# Editing a nanobody against ribosomal protein uS11

The target is small ribosomal subunit protein uS11 from Deinococcus radiodurans.

Target sequence: MAKPTKGKAPRRSRRNISAGRAYVHASYNNTIVTITDLDGNSVAWSSGGTIGYKGSKKGTPYAAQLAAADAVKKAQTSFGMAAVDVIVRGSGSGREQAIRAIQASGIEVRSIMDDSPVPHNGCRPKKKFRA

Starting nanobody, numbered sequentially along the chain: EVQLVESGGGLVQPGGSLRLSCAASGFTFSDDFMYWVRQAPGKGLEWVSEIDPDGSYTKYPQSVRGRFTISRDNAKNTLYLQMNSLRPEDTAVYYCAKLNSGPFSGSSLEDLLVRGQGTLVTVSS

Predicted complex (target, then binder):
């Protein structure tokens, strides 16, 4: 009988992206999570704003957690994405929570890389000298 | 090349309805998430709605939830926004949009999206 095939009508057959990248941009005012394929083409995204926060609250740890979870969920459900490389930029307060939310989503995190520019004002921690 | 052409804007009284359309070409429309965004006079770009490739997942900010409905017709490469119970604060240029192709490049909504020329919606008595 032809009952099960109706639920499989072509919503997923056109594009399947099993591995990609999760870019986390955590600024003071916002956290944006963008999911790409391995060629870097964007396929899904979320931000503190798309989750419902305004102003600087878009950069809070909780807004970042929700944005990251939402972006990964869309990639999983719409493209069958099973694995990501995580690339993190910026130093906003939501940075760690976004990474943790990606890890908790059930998607395989293959690597985590900090791709932030390294521009500190001659800052060199003296801890190595402890003296 | 990606082309997105919005239409259906106009002047409407508060409480009224409009249906926006967006004709898409230059990419495989049925593969992509699609978006509506808007820009009120003197304001930045605001996300209004999101729909997944097959139309089974939609999302809205609280400000329009229950009043706006995004939909798509993949056979016609057309995106829609049904706007009901319109309010003066909905006055804006409305843009159809998709995610930008190519390497990750930005952190703002304008950097992430390719959008059309827009269609003006004015809600005024």
């Amino acid at each position: 009988m032809a009952k099960p095939t109706k639920g499989k009508a072509p919503r997923r057959s056109r594009r399947n992206i099993s591995a990609g990248r999760a870019y986390v941009h955590a600024s003071y005012n916002n956290t944006i999570v963008t999911i790409t394929d391995l060629d870097g083409n964007s396929v899904a995204w979320s931000s503190g704003g798309t989750i419902g926060y305004k102003g600087s609250k878009k950069g809070t740890p909780y807004a970042a957690q929700l944005a990251a979870a939402d972006a990964v969920k869309k990639a999983q459900t719409s493209f069958g994405m099973a694995a990501v490389d995580v690339i993190v930029r910026g130093s906003g307060s939501g940075r760690e929570q976004a990474i943790r939310a990606i890890q908790a989503s059930g998607i395989e995190v293959r690597s985590i890389m900090d791709d932030s520019p390294v521009p500190h004002n001659g800052c060199r921690p003296k801890k190595k000298f402890r003296a | 090349e990606v082309q997105l052409v919005e239409s259906g804007g106009g002047l409407v009284q508060p409480g009224g309805s409009l249906r926006l359309s967006c004709a898409a070409s230059g990419f495989t429309f049925s593969d992509d998430f699609m978006y509506w965004v808007r820009q009120a006079p003197g304001k930045g770009l605001e996300w209004v709605s999101e729909i997944d490739p097959d139309g089974s997942y939609t999302k809205y900010p609280q400000s329009v939830r229950g009043r706006f409905t995004i939909s798509r017709d993949n056979a016609k490469n057309t995106l829609y926004l049904q706007m009901n119970s319109l309010r003066p604060e909905d006055t804006a240029v409305y843009y159809c949009a998709k995610l930008n192709s190519g390497p990750f490049s930005g952190s703002s909504l304008e950097d992430l999206l390719v959008r059309g020329q827009g269609t003006l919606v004015t809600v005024s008595s």

Every structure and outcome described here is computed rather than measured.

## CDR3 and the target's strands

Step 1 makes two edits in the binder's CDR3, S105Y and L112F, and the design ranks far lower than its parent, the starting nanobody. Like the serine before it, Tyr105 finds no lasting contact. Leu112 lies against target Ile32 and Trp45, whereas Phe112 keeps only Ile32. The binder also shifts, losing packing against target Val43, Thr50 and Lys74. The shift may explain the drop, but neither edit can be singled out as its cause. Both are discarded.

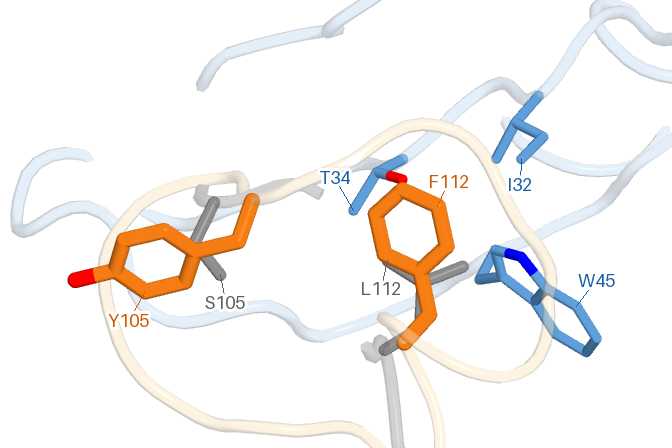
Edits L112F and S105Y with target Ile32, Thr34 and Trp45; old side chains are gray, new ones orange and target residues blue. These views use one predicted model apiece and draw its polar contacts as dashes; the text goes by what most predictions agree on, which may be fewer bonds.

Step 2 pairs S105Y with P103S, and predicted binding is about unchanged. Ser103 gives up the proline's faint contact with target Gly40. In a shifted pose, Tyr105 rests against target Tyr23, Arg89, Asp115, Cys123 and Arg124, hydrogen bonding to Asp115 and, through its backbone, to Arg89. However, binder Phe104 loses Arg89 and binder Leu112 loses target Trp45. The gains and losses plausibly cancel, and the parent stays.

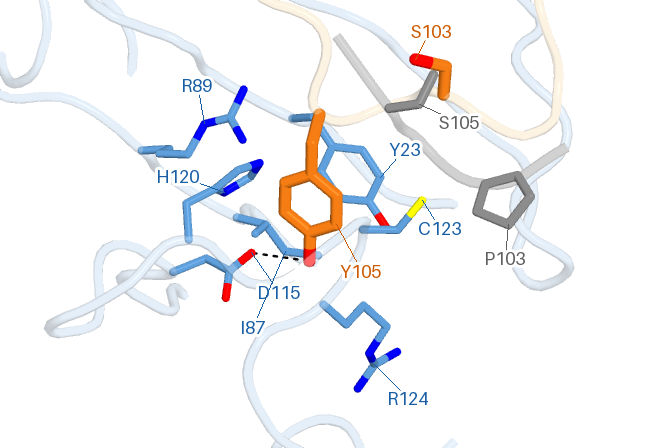
Edits S105Y and P103S, with target residues including Tyr23, Arg89, Asp115, Cys123 and Arg124.

## CDR1 and CDR3 together

Step 3 combines S30E, F33M, L99I and G102H, and is predicted to weaken binding. In the parent, Phe33 lies against Lys74, Ser78 and Phe79 on a target helix; Met33 reaches only Phe79. Ile99 keeps the leucine's partners, target Ser42 through Trp45. Glu30 gains target Arg14 and His102 gains target Phe129, while binder Phe104 loses target Tyr23 and Arg89. A flexible methionine may cover the helix less well than a flat ring, though this step does not isolate that effect. None of the edits is kept.

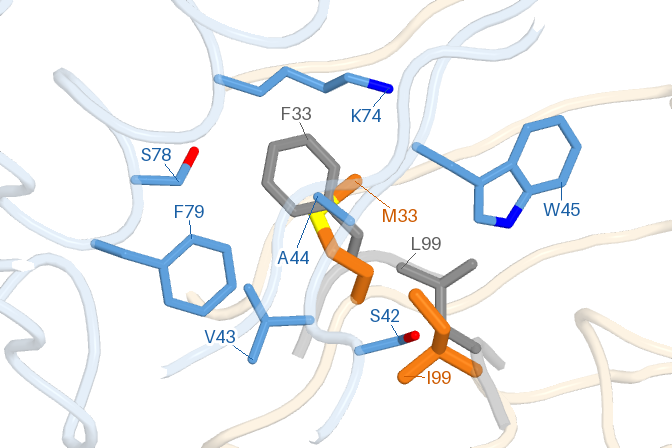
Edits L99I and F33M with target Ser42 through Trp45, Lys74, Ser78 and Phe79.

With F33K, S101G, P103G and F104Y, step 4 is far inferior by the score. The binder cannot be placed reliably, so there are no new contacts to interpret. On general grounds, lysine puts a charge where a ring used to pack, and the glycines may make CDR3 more costly to hold in one shape. The parent is retained.

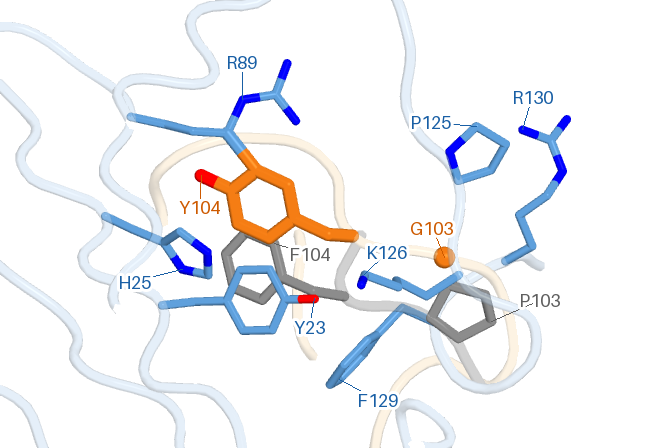
Edits F104Y and P103G, with target residues including Tyr23, His25 and Arg89.

Step 5 brings together D31H, P103S, S105Y and L112F, and the result is expected to be a stronger binder. His31 keeps the aspartate's contact with target Arg15 and adds a hydrogen bond to the backbone of target Ser13. Ser103 only grazes the target. Where Ser105 had no partner, Tyr105 lies against target Tyr23, His25 and Arg89 and hydrogen bonds to Asp115. Tyrosine suits such a mixed surface, offering a ring to the flat side chains and a hydroxyl to the carboxylate.

Phe112 now holds both target Ile32 and Trp45, the backbone of binder Gly106 bonds to target His25, and binder Phe104 gains target Thr36 and Gly40 while losing Arg89. S105Y and L112F fare very differently here than in step 1, so their value appears to depend on the accompanying edits. All four pass into the new parent.

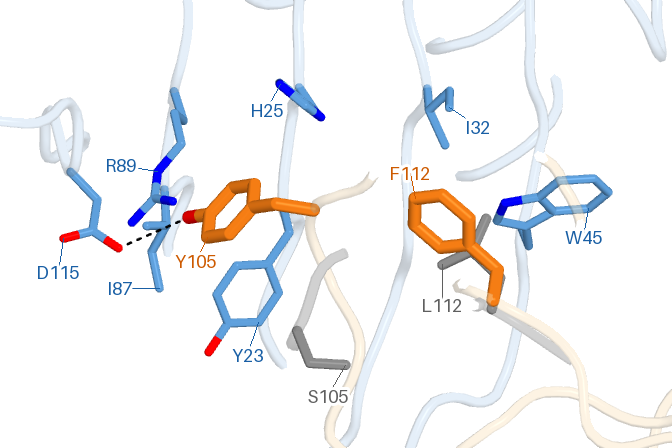
Edits S105Y and L112F, with the old binder laid onto the new pose and target residues including Tyr23, His25, Ile32, Trp45, Arg89 and Asp115.

Step 6, D32E, ranks about level with the parent. Binder Asp32, which began in a salt bridge with target Arg15, only brushes it in this parent, and Glu32 has no persistent partner. Elsewhere, binder Asp52 gains a hydrogen bond to target Ser78, while binder Tyr105 loses its packing with target Tyr23 and His25. Position 32 seems to contribute little here, and the edit is dropped.

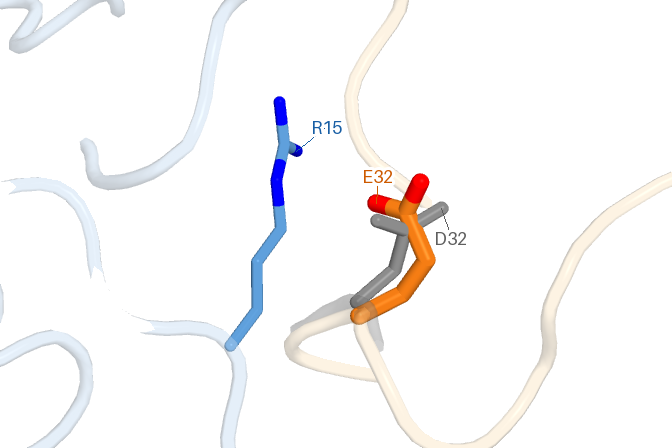
Edit D32E with target Arg15.

## The patch around target Tyr23 and Gly40

Step 7 makes the single edit F104M, and the modelled interaction gets much weaker. Phe104 touches target Tyr23, Thr36 and Gly40, and methionine lets go of Thr36. The effects spread: binder Phe33 loses target Ser78 and Phe79, and binder Glu50 no longer packs against target Lys74. New hydrogen bonds to the target backbone at Lys8 and Arg11 do not compensate. The ring may help seat the whole binder, and Phe104 stays.

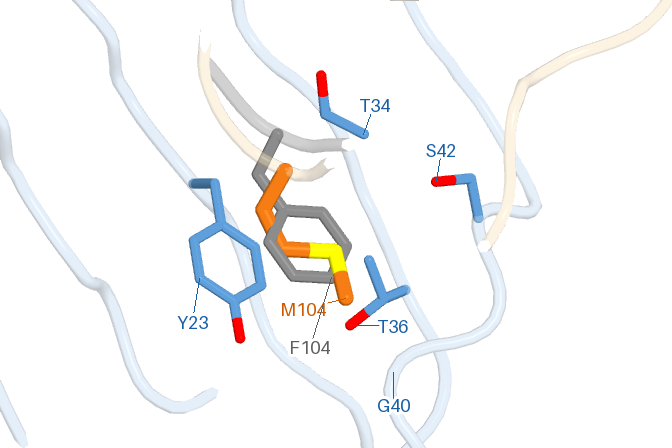
Edit F104M with target Tyr23, Thr34, Thr36, Gly40 and Ser42.

Step 8 applies S30Q, D52T, D54E and F104K, with little change in predicted binding. Lys104 also loses target Thr36 and keeps Tyr23 and Gly40, but it hydrogen bonds to the Gly40 backbone, and its own backbone bonds to target Thr34. Gln30 bonds to target Ser13, Glu54 leans on target Arg12, and Thr52 only skims target Ser78, as the aspartate does. Binder Ser101 and Ser103 gain backbone bonds to target Ser42.

These polar contacts may make up for the missing ring, so position 104 need not always be aromatic. With no net gain, the parent stands.

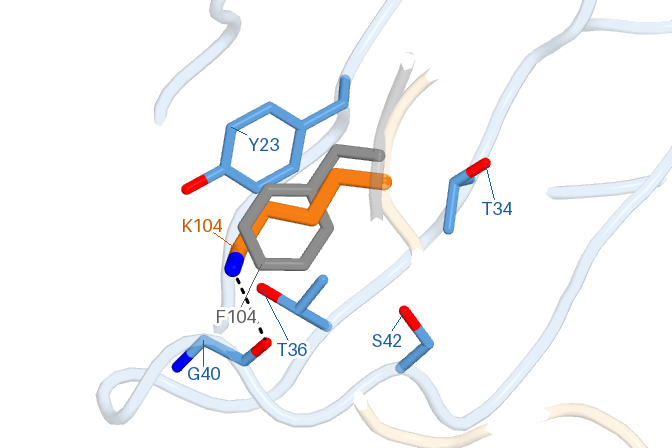
Edit F104K with target Tyr23, Thr34, Thr36, Gly40 and Ser42.

## The helix bearing target Lys74 and Ser78

Step 9, D52N, is predicted to strengthen binding. Asp52 makes only glancing contact with target Ser78, whereas Asn52 hydrogen bonds to it, and no other contact changes. Asparagine is about the size of aspartate, but it is neutral and can donate a hydrogen bond as well as accept one, which probably suits the serine better. This design becomes the parent.

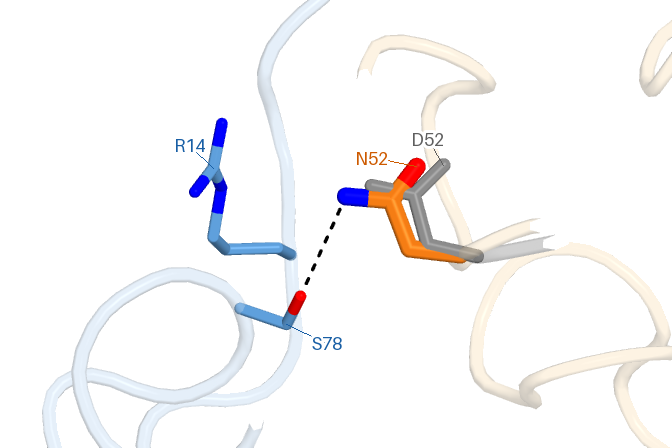
Edit D52N with target Arg14 and Ser78.

Step 10 introduces F33D and E50W and ranks far lower. No dependable pose emerges, so only the parent's contacts offer clues. Aspartate removes the ring that covers target Lys74, Ser78 and Phe79. Tryptophan removes the salt bridge from binder Glu50 to Lys74 and adds considerable bulk. Glu50 does sit near the like charge of target Asp70, but any relief of that repulsion is evidently outweighed. Neither edit is carried forward.

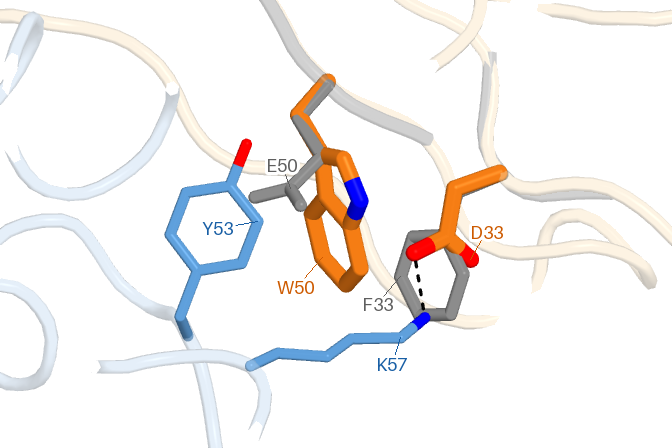
Edits F33D and E50W, with the old binder laid onto the new pose and target Tyr53 and Lys57.

## Aromatic side chains across the interface

In step 11, H31D and F104Y give a design that is slightly superior by the score. Position 31 returns to aspartate and still rests against target Arg15. Tyr104 keeps the phenylalanine's contacts with target Tyr23, Thr36 and Gly40 and adds a hydrogen bond to the Gly40 backbone. It thus combines ring packing with the kind of bond lysine makes in step 8. That is a plausible source of the small gain, although H31D may share the credit. Both edits join the parent.

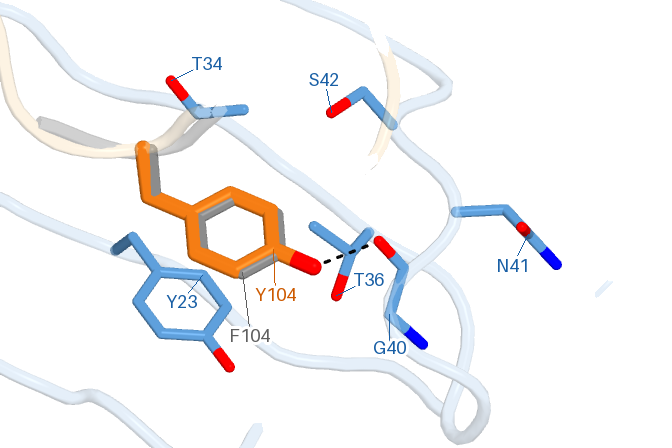
Edit F104Y, with target residues including Tyr23, Thr36 and Gly40.

Step 12 tries F33W, and the design is expected to be a much weaker binder. Trp33 keeps target Lys74 and Phe79 and bonds to the backbone of target Val43, but loses Ser78. Binder Asn52 also loses its bond to Ser78, and binder Glu50 and Tyr57 stop packing against Lys74. The larger ring probably disturbs this cluster, and new salt bridges to target Arg14 and Lys128 do not offset the loss. Phe33 remains.

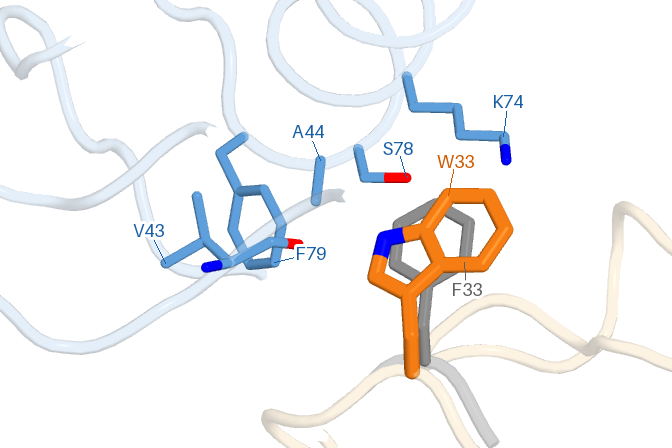
Edit F33W with target Val43, Ala44, Lys74, Ser78 and Phe79.

Step 13 combines P53A, S101F, Y104F and Y105S, and the modelled interaction gets far weaker. The pose is too uncertain to read, but each edit replaces a residue that touches the target in the parent. Pro53 lies against target Phe79, Ser101 and Tyr104 bond to the target backbone at Ser42 and Gly40, and Tyr105 spans target Tyr23, His25, Arg89 and Asp115. The loss cannot be divided among the edits, and all are discarded.

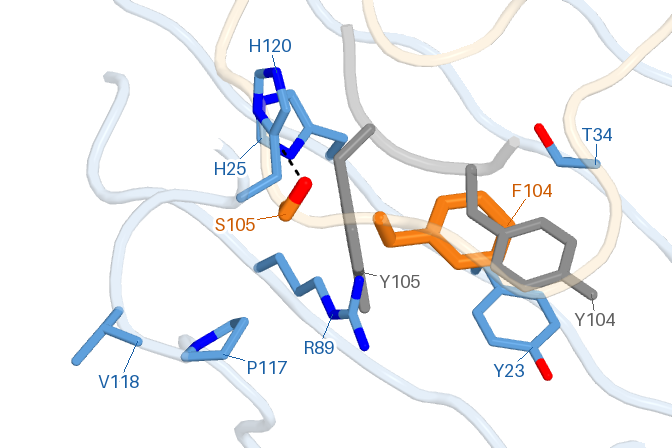
Edits Y104F and Y105S, with target residues including Tyr23, His25, Thr34 and Arg89.

Step 14, F112N, is predicted to weaken binding. Phe112 covers target Ile32 and Trp45, while Asn112 retains only Trp45. Hydrogen bonds from binder Gly106 to target His25 and from binder Lys59 to the backbone of target Thr50 also disappear, despite some new packing elsewhere. A small polar amide is probably a poor match for this hydrophobic patch, and the parent keeps Phe112.

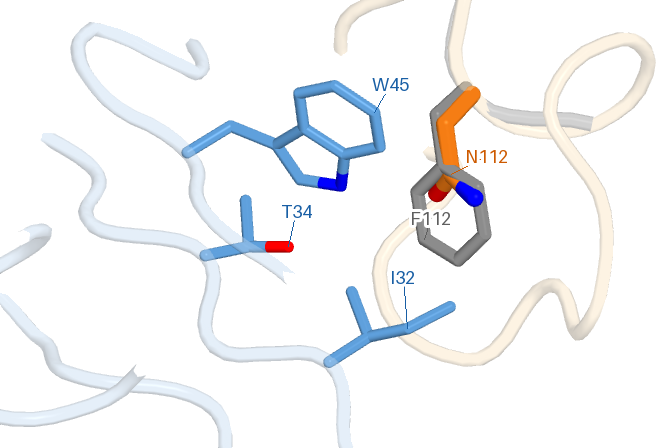
Edit F112N with target Ile32, Thr34 and Trp45.

## The whole interface

The best design is the one from step 11. It differs from the starting nanobody by D52N, P103S, F104Y, S105Y and L112F, ranks far higher, and has a confidently predicted interface.

Final sequence: EVQLVESGGGLVQPGGSLRLSCAASGFTFSDDFMYWVRQAPGKGLEWVSEINPDGSYTKYPQSVRGRFTISRDNAKNTLYLQMNSLRPEDTAVYYCAKLNSGSYYGSSLEDFLVRGQGTLVTVSS

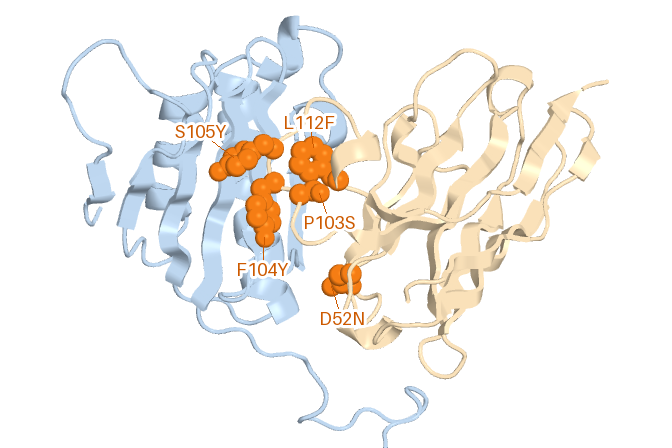
The whole final complex, with the target pale blue, the binder pale orange and the side chains that differ from the start as orange spheres.

At the target helix bearing Lys74, Ser78 and Phe79, the predictions favor phenylalanine at binder position 33 and a neutral, hydrogen-bonding asparagine at 52. Beside them, binder Glu50 and Lys59 pair with the opposite charges of target Lys74 and Asp70.

Across the target's strands, they favor tyrosines at binder positions 104 and 105, with rings against target Tyr23 and hydrogen bonds to the target's Gly40 backbone and Asp115. Hydrophobic binder residues Leu99, Leu109 and Phe112 gather around target Trp45, with Phe112 also reaching Ile32. Binder positions 31 and 32 appear more tolerant.

The predictions disfavor tryptophan at 33, methionine at 104 and asparagine at 112, and every combination that replaces Phe33 also ranks lower. They likewise argue against trading the central packing for scattered new contacts with the ends of the target chain.